# A nanobody against bacterial ribosomal protein uS10

The surface this nanobody covers on uS10, a protein of the small ribosomal subunit in bacteria, is formed by a helix, its flanking loops and the neighbouring strands.

Target sequence: MATKVPKKTKTSSKAKAAEEATAKLRIRVMAYESKILDLSVKQIIDTALRYDAKIQGPIPLPTEIKKYTVNRAAFVYKNAREQFEMRIHKRLIDILNPSAKVIEALTNMSLPSGVNIDVKMI

Starting nanobody: QVQLVEYGGGSVQAGGYLRLSCVASGSTSSIVIMGWYRQAPGKERELVASIFFEKYPKYADSVKGRFTISRDNAKNTVYLQMNSLKPEDTAVYYCAAKPGLGPGPDYWGQGTQVTVSS

The two are predicted to dock like this:
Amino acid sequence: MATKVPKKTKTSSKAKAAEEATAKLRIRVMAYESKILDLSVKQIIDTALRYDAKIQGPIPLPTEIKKYTVNRAAFVYKNAREQFEMRIHKRLIDILNPSAKVIEALTNMSLPSGVNIDVKMI
Amino acid sequence: QVQLVEYGGGSVQAGGYLRLSCVASGSTSSIVIMGWYRQAPGKERELVASIFFEKYPKYADSVKGRFTISRDNAKNTVYLQMNSLKPEDTAVYYCAAKPGLGPGPDYWGQGTQVTVSS
Repeated sequence: MATKVPKKTKTSSKAKAAEEATAKLRIRVMAYESKILDLSVKQIIDTALRYDAKIQGPIPLPTEIKKYTVNRAAFVYKNAREQFEMRIHKRLIDILNPSAKVIEALTNMSLPSGVNIDVKMI
Repeated sequence: QVQLVEYGGGSVQAGGYLRLSCVASGSTSSIVIMGWYRQAPGKERELVASIFFEKYPKYADSVKGRFTISRDNAKNTVYLQMNSLKPEDTAVYYCAAKPGLGPGPDYWGQGTQVTVSS
């Protein structure tokens, strides 16, 4: 006589997360001010660690420099030109095998204005 | 700029089912969360279900076990399978999308009516 105890299966989302044990949530944070960037990075990391997430980073990424040439009007002289540069500071944070609680916390957190975030699941 | 168009609304009797779909167009590669909200007359808009990329669904307590959200990023489409419908599910259902982190969606569809008669 062969008796099999039925296995209790958790939610399909938890089984799916177990099958993807190497899943990564990659967060790229960008801002024109490094102070705002570092504050936002700290908020993300603190939120993730509150829920026992494993984190790689923050890794500084190369600063993107955008240059603009603005011609001054005929107020002074015809050849008056000014060049401006804006620097985009970037950080990379990887959260390994994020739990549903981590995802919920990250989607509900408040970030300073002036921060651009790009999120990917790897 | 993301545009959202809902499909699949209509009228059904209690105990019935409907499947809503929402197609996103525009800058869709940046969309982190898609979901469904609903608003009944005289009530505030409430979350029904949302999904982080294709993997982490979240449901309102009132619909758990009856509704299933799924997302197909290749088609830029999110679906809401609504089973065991009740008259209290009657509302305008809005598709919503958010391209980043933080509270609340940034983009909304125009809504589709779902009516469940007793």

Numbering is sequential along each chain rather than following an antibody scheme, and residues belong to the binder unless assigned to the target. Structures and outcomes are computed, not measured: each effect reflects how a model rates the predicted interface. Every round modifies the working design, the best so far, and is compared with it.

## CDR2 and CDR3 along the helix

Round 1 makes F52->R/P99->V, and predicted affinity decreases. F52 of CDR2 lies against target L25, I103, T107 and M121, while P99 of CDR3 has no lasting contact. The variant cannot be placed confidently. A charge in this largely nonpolar patch is a plausible cause, although the proline may also matter.

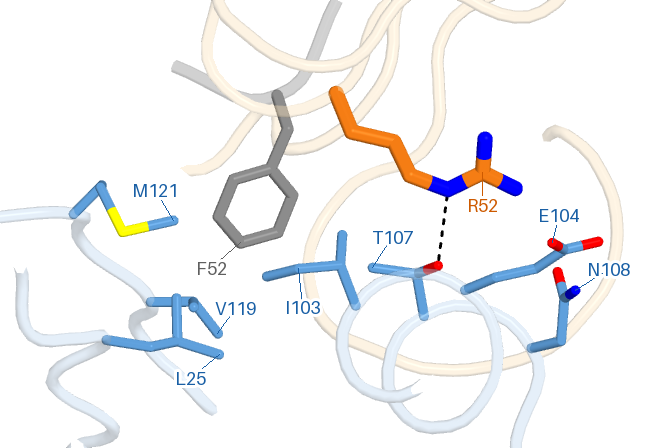
F52->R near target L25, I103 and M121, with the old side chain gray, the new one orange and target residues blue. These views use one predicted model apiece and draw its polar contacts as dashes; the text goes by what most predictions agree on, which may be fewer bonds.

With G102->T/P103->F in round 2, computed binding goes down. In CDR3, G102 forms a backbone hydrogen bond with target T107, and P103 skims target residues 107 to 110. No reliable pose emerges, perhaps because replacing both glycine and proline reshapes the turn.

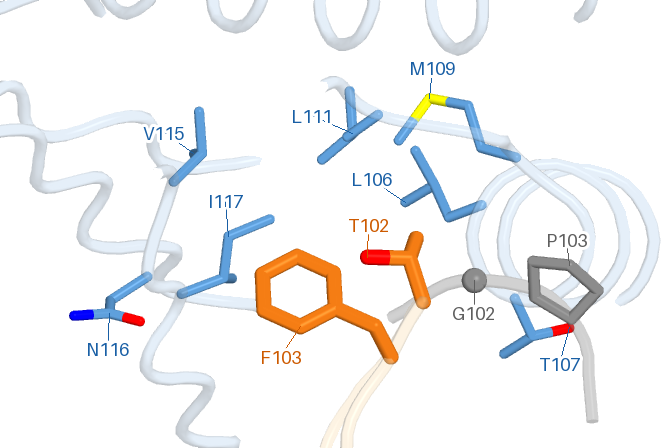
G102->T/P103->F beside target L106, T107 and M109.

Round 3, E54->V/P57->T, scores below the working design in silico. Neither CDR2 residue contacts the target consistently, and the variant's placement is uncertain, so contacts do not explain the decline.

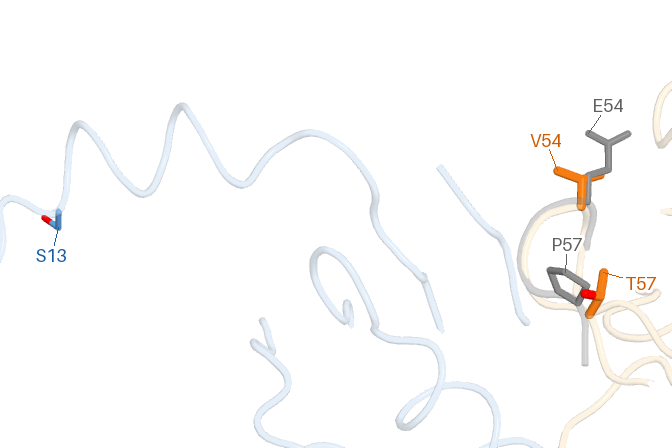
E54->V/P57->T, with target S13.

Y56->V/K58->Y, in round 4, is expected to be a far weaker binder. Y56 hydrogen-bonds to the backbone of target P98 and rests against target A100, I103 and M121; K58 forms a salt bridge with target E104. Valine lacks the reach and hydroxyl of the first, and tyrosine the charge of the second. Either loss could explain why no dependable pose remains.

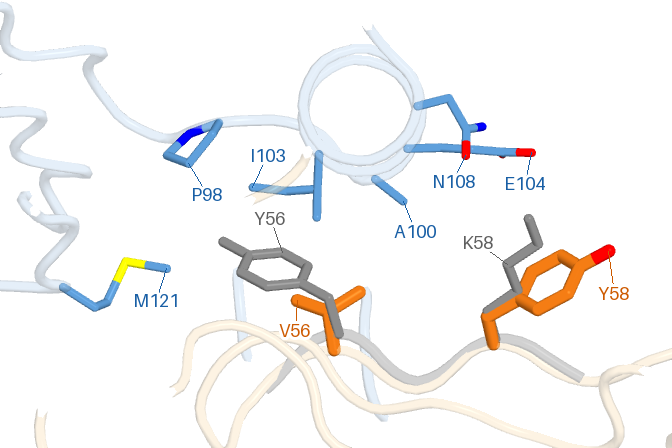
Y56->V/K58->Y, laid onto the earlier design's pose, near target P98, I103 and E104.

## The terminal strand and the CDR3 turn

Round 5 introduces F53->L/K55->E, and predicted affinity is essentially unchanged. F53 covers V119, K120 and M121 on the target's terminal strand, whereas leucine here keeps only K120. E55 grazes target M121, where lysine had no regular partner, and F52 shifts from target M121 to V119. The ring at 53 seems dispensable, but the starting design is retained.

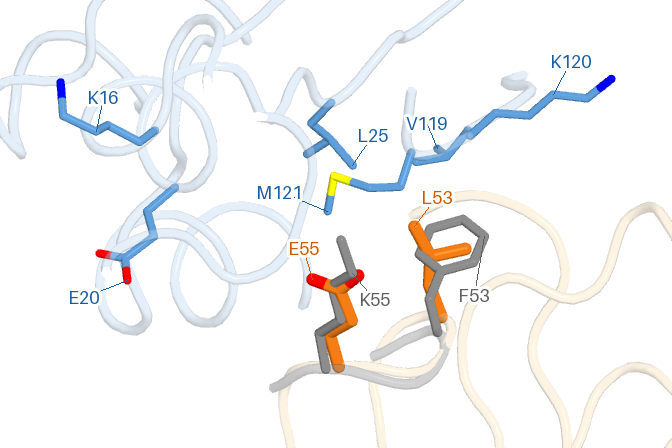
F53->L/K55->E beside target V119, K120 and M121.

Computed binding falls sharply in round 6 with F53->Y/G102->R. Tyrosine adds a hydroxyl at the position covering the strand, and arginine puts a long, charged chain where glycine bonded to target T107. Without a trustworthy pose, their effects cannot be separated.

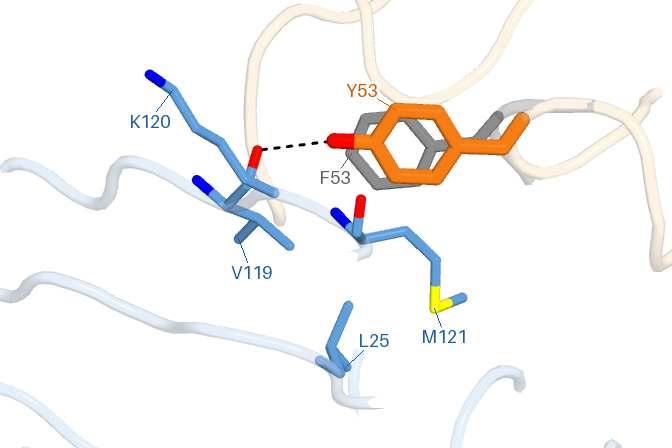
F53->Y near target L25, V119 and M121.

Round 7, I33->V/F52->L, underperforms by a wide margin in silico. I33 of CDR1 touches target T107, which F52 also meets as it spans helix and strands. The variant has no well-defined placement; shrinking both side chains may leave this shared patch underfilled.

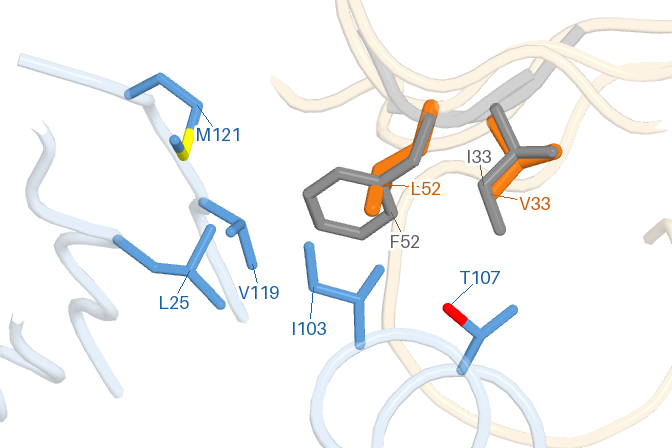
F52->L/I33->V near target L25, I103 and T107.

F53->W/G102->S follows in round 8, with a large decrease in predicted affinity and again no credible pose. Tryptophan may crowd target residues 119 to 121, or serine may disturb the backbone contact with target T107.

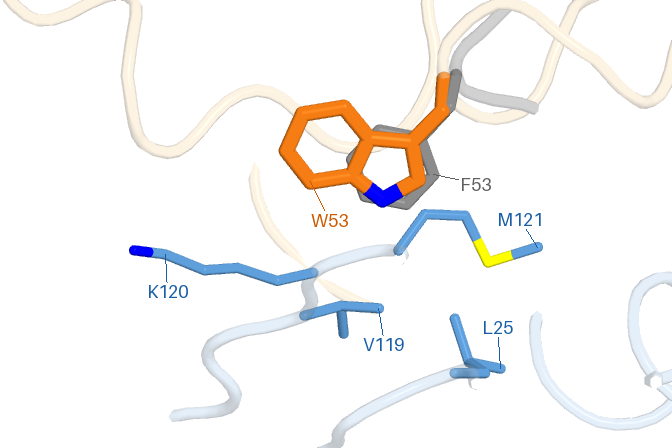
F53->W beside target V119, K120 and M121.

In round 9, G102->Y/P103->V leaves computed binding about level, and it is not adopted. Y102 hydrogen-bonds to the backbone of target L106 and nestles among target L106, M109, L111 and I117. However, V103 loses proline's light contacts, I33 leaves target T107, and the K58 salt bridge disappears. Glycine is therefore not the only workable residue at 102, but the new hydrophobic contacts appear to be offset elsewhere.

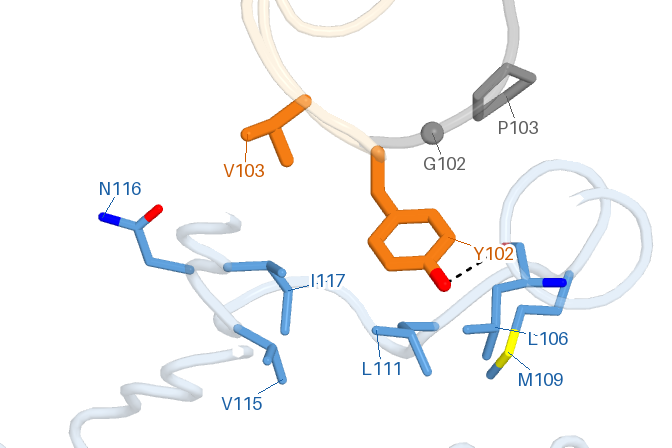
G102->Y/P103->V near target L106, M109, L111 and I117, with the old binder laid onto the new pose.

Round 10 combines S30->N/F53->L, and predicted affinity increases. Where serine had no steady partner, N30 of CDR1 hydrogen-bonds to the backbone of target I117. L53 this time preserves the contacts with target V119, K120 and M121. F52 trades target M121 for V119, and Y56 loses its hydrogen bond. The asparagine is a plausible contributor, though it is not tested alone. Both mutations enter the working design.

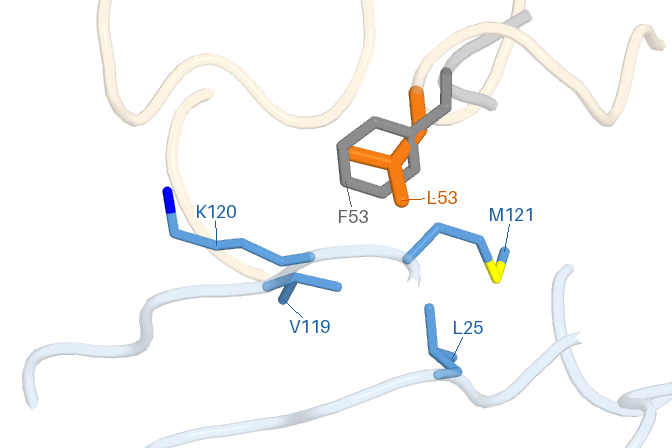
F53->L against target V119, K120 and M121.

## The hydrophobic cleft between helix and strands

K55->Y/L101->F, in round 11, is expected to be a stronger binder and is carried forward. L101 of CDR3 meets target I117 and V119; phenylalanine also reaches target I27, L106, M109 and L111, apparently filling the nonpolar cleft more completely. Y55 settles against target M121, which lysine only brushed. Y56 regains its hydrogen bond and G102 adds a backbone bond to target M109, although N30 loses its bond.

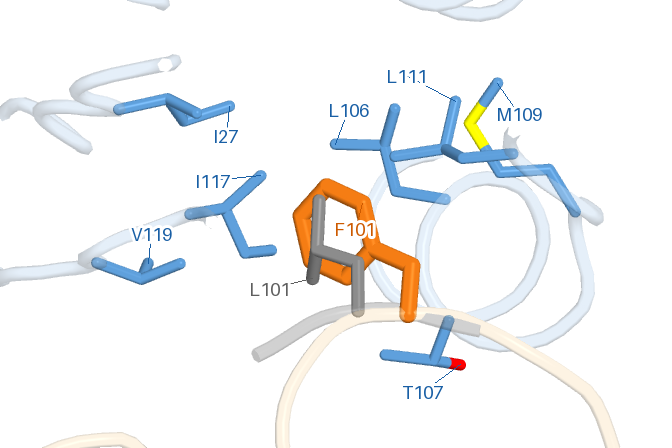
L101->F among target I27, L106, M109, L111 and I117.

Round 12 applies the reversions L53->F/F101->L, and computed binding goes down. Position 53 keeps the same partners, but L101 withdraws from target I27, L106, M109 and L111, and the bond from G102 to target M109 is lost. This points to the ring at 101 as the more important difference.

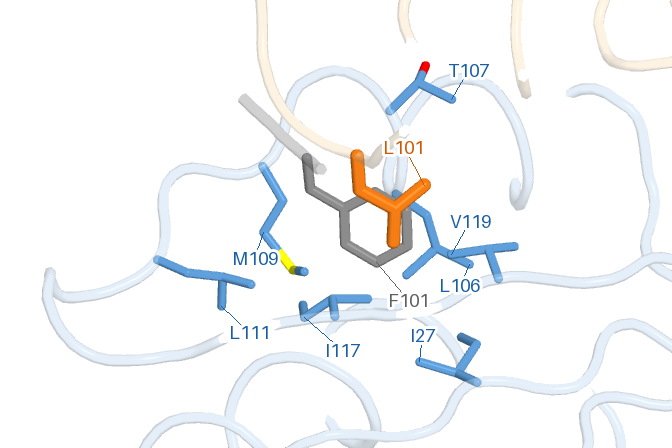
F101->L near target I27, L106, L111 and I117.

With V32->R/G100->Q, round 13 scores far below the working design in silico. V32 of CDR1 leans on target V119, and G100 of CDR3 just reaches target I117. The variant's pose is unresolved; long polar side chains may not fit so close to the strand.

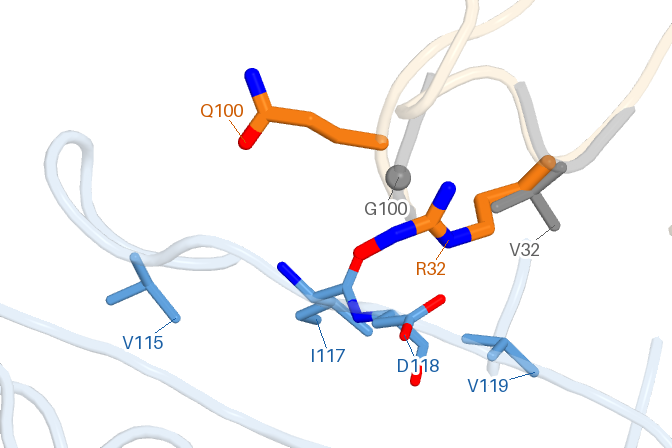
V32->R/G100->Q near target I117, D118 and V119.

## CDR1 and the flanks of CDR3

Round 14, V32->S/I33->V, outperforms the working design in silico and replaces it. S32 has only a glancing contact with target V119, while V33 still meets target T107. Contacts do not account for the gain. Valine's acceptance here does suggest that F52->L was the greater burden in round 7, although the backgrounds differ.

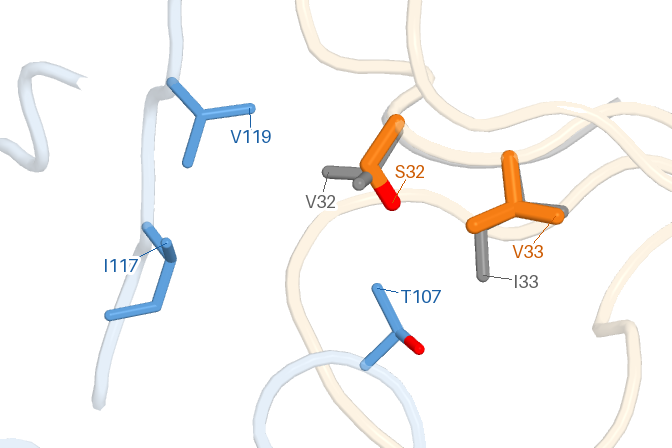
I33->V/V32->S beside target T107, I117 and V119.

Predicted affinity rises with P99->E/P105->Y in round 15, and both mutations are kept. Neither CDR3 position holds a target contact before or after. Elsewhere, K98 gains a hydrogen bond to the backbone of target T107, N30 recovers its bond to target I117, and L53 firms up against target M121. Removing the prolines may let the loop settle differently, an indirect effect.

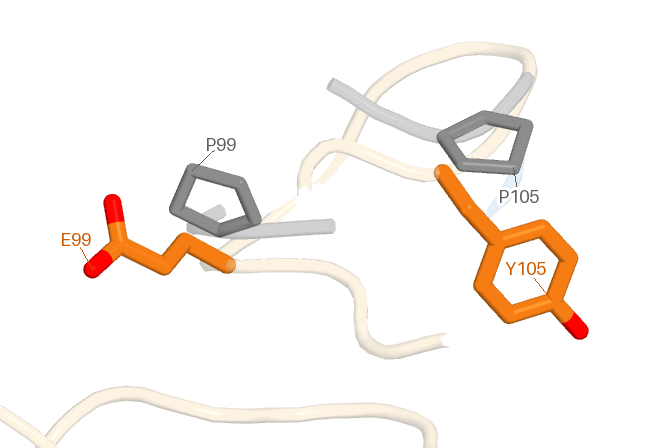
P99->E/P105->Y, with no target residue close enough to be drawn.

## CDR2 and CDR3 across the helix and strands

Round 16, F52->L/F101->L, is expected to be a much weaker binder. L52 retains target I103 and T107 on the helix but loses target L25 and V119 on the strands. L101 gives up target T107, M109 and L111. V33 slips off target T107 and Y56 loses its hydrogen bond, while N30 picks up target D118. Leucine appears too small to span these surfaces, consistent with rounds 7 and 12.

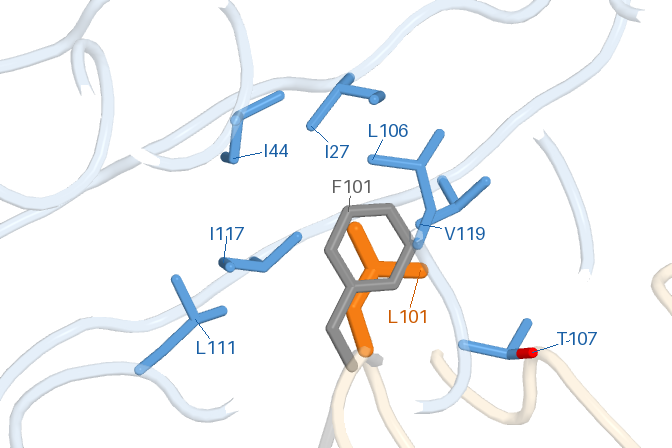
F101->L near target I27, L106, L111 and I117.

For K58->R/F101->I in round 17, computed binding drops steeply. Arginine preserves the salt bridge with target E104, so suspicion falls mainly on isoleucine, which reaches target I44 but abandons target I27, T107 and V119. V33 loses target T107, and K98 loses its bonds to target T107 and N108. New hydrogen bonds from N30 to target D118 and from G102 to target L106 evidently do not compensate.

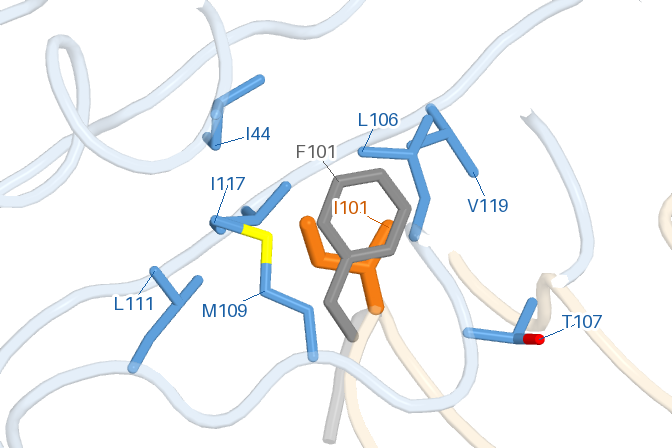
F101->I among target I44, L106, M109 and I117.

## What the uS10 surface favors

The best design comes from round 15 and carries S30->N/V32->S/I33->V/F53->L/K55->Y/P99->E/L101->F/P105->Y. Its interface is confidently modelled, and its predicted affinity is far above that of the start.

Final nanobody: QVQLVEYGGGSVQAGGYLRLSCVASGSTSNISVMGWYRQAPGKERELVASIFLEYYPKYADSVKGRFTISRDNAKNTVYLQMNSLKPEDTAVYYCAAKEGFGPGYDYWGQGTQVTVSS

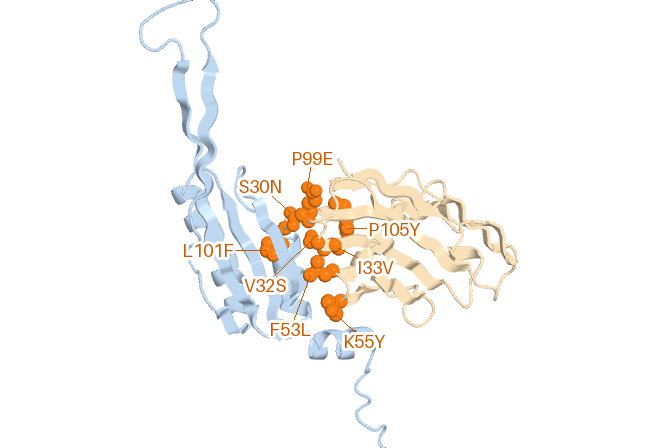
The whole final complex, with the target pale blue, the binder pale orange and side chains that differ from the start as orange spheres.

The predictions favor two aromatic anchors: F101 in the cleft lined by target I27, L106, M109, L111, I117 and V119, and F52 bridging the helix and strands. Beside them, leucine suffices at 53 and valine at 33, and tyrosine suits 55, against target M121.

Around this core, they favor polar groups that meet the target backbone: N30 at I117, Y56 at P98, K98 at T107, and G102 at T107 and M109. A positive side chain at 58 complements target E104. Glutamate at 99 and tyrosine at 105 are preferred to the proline pair, without direct contact.

The modelled results argue against smaller aliphatic residues at 52 or 101, arginine at 52, tyrosine or tryptophan at 53, and long polar residues at 32 and 100. No replacement of G102 brings a predicted gain. Because every mutation is tested with a partner, these preferences remain inferences about individual positions.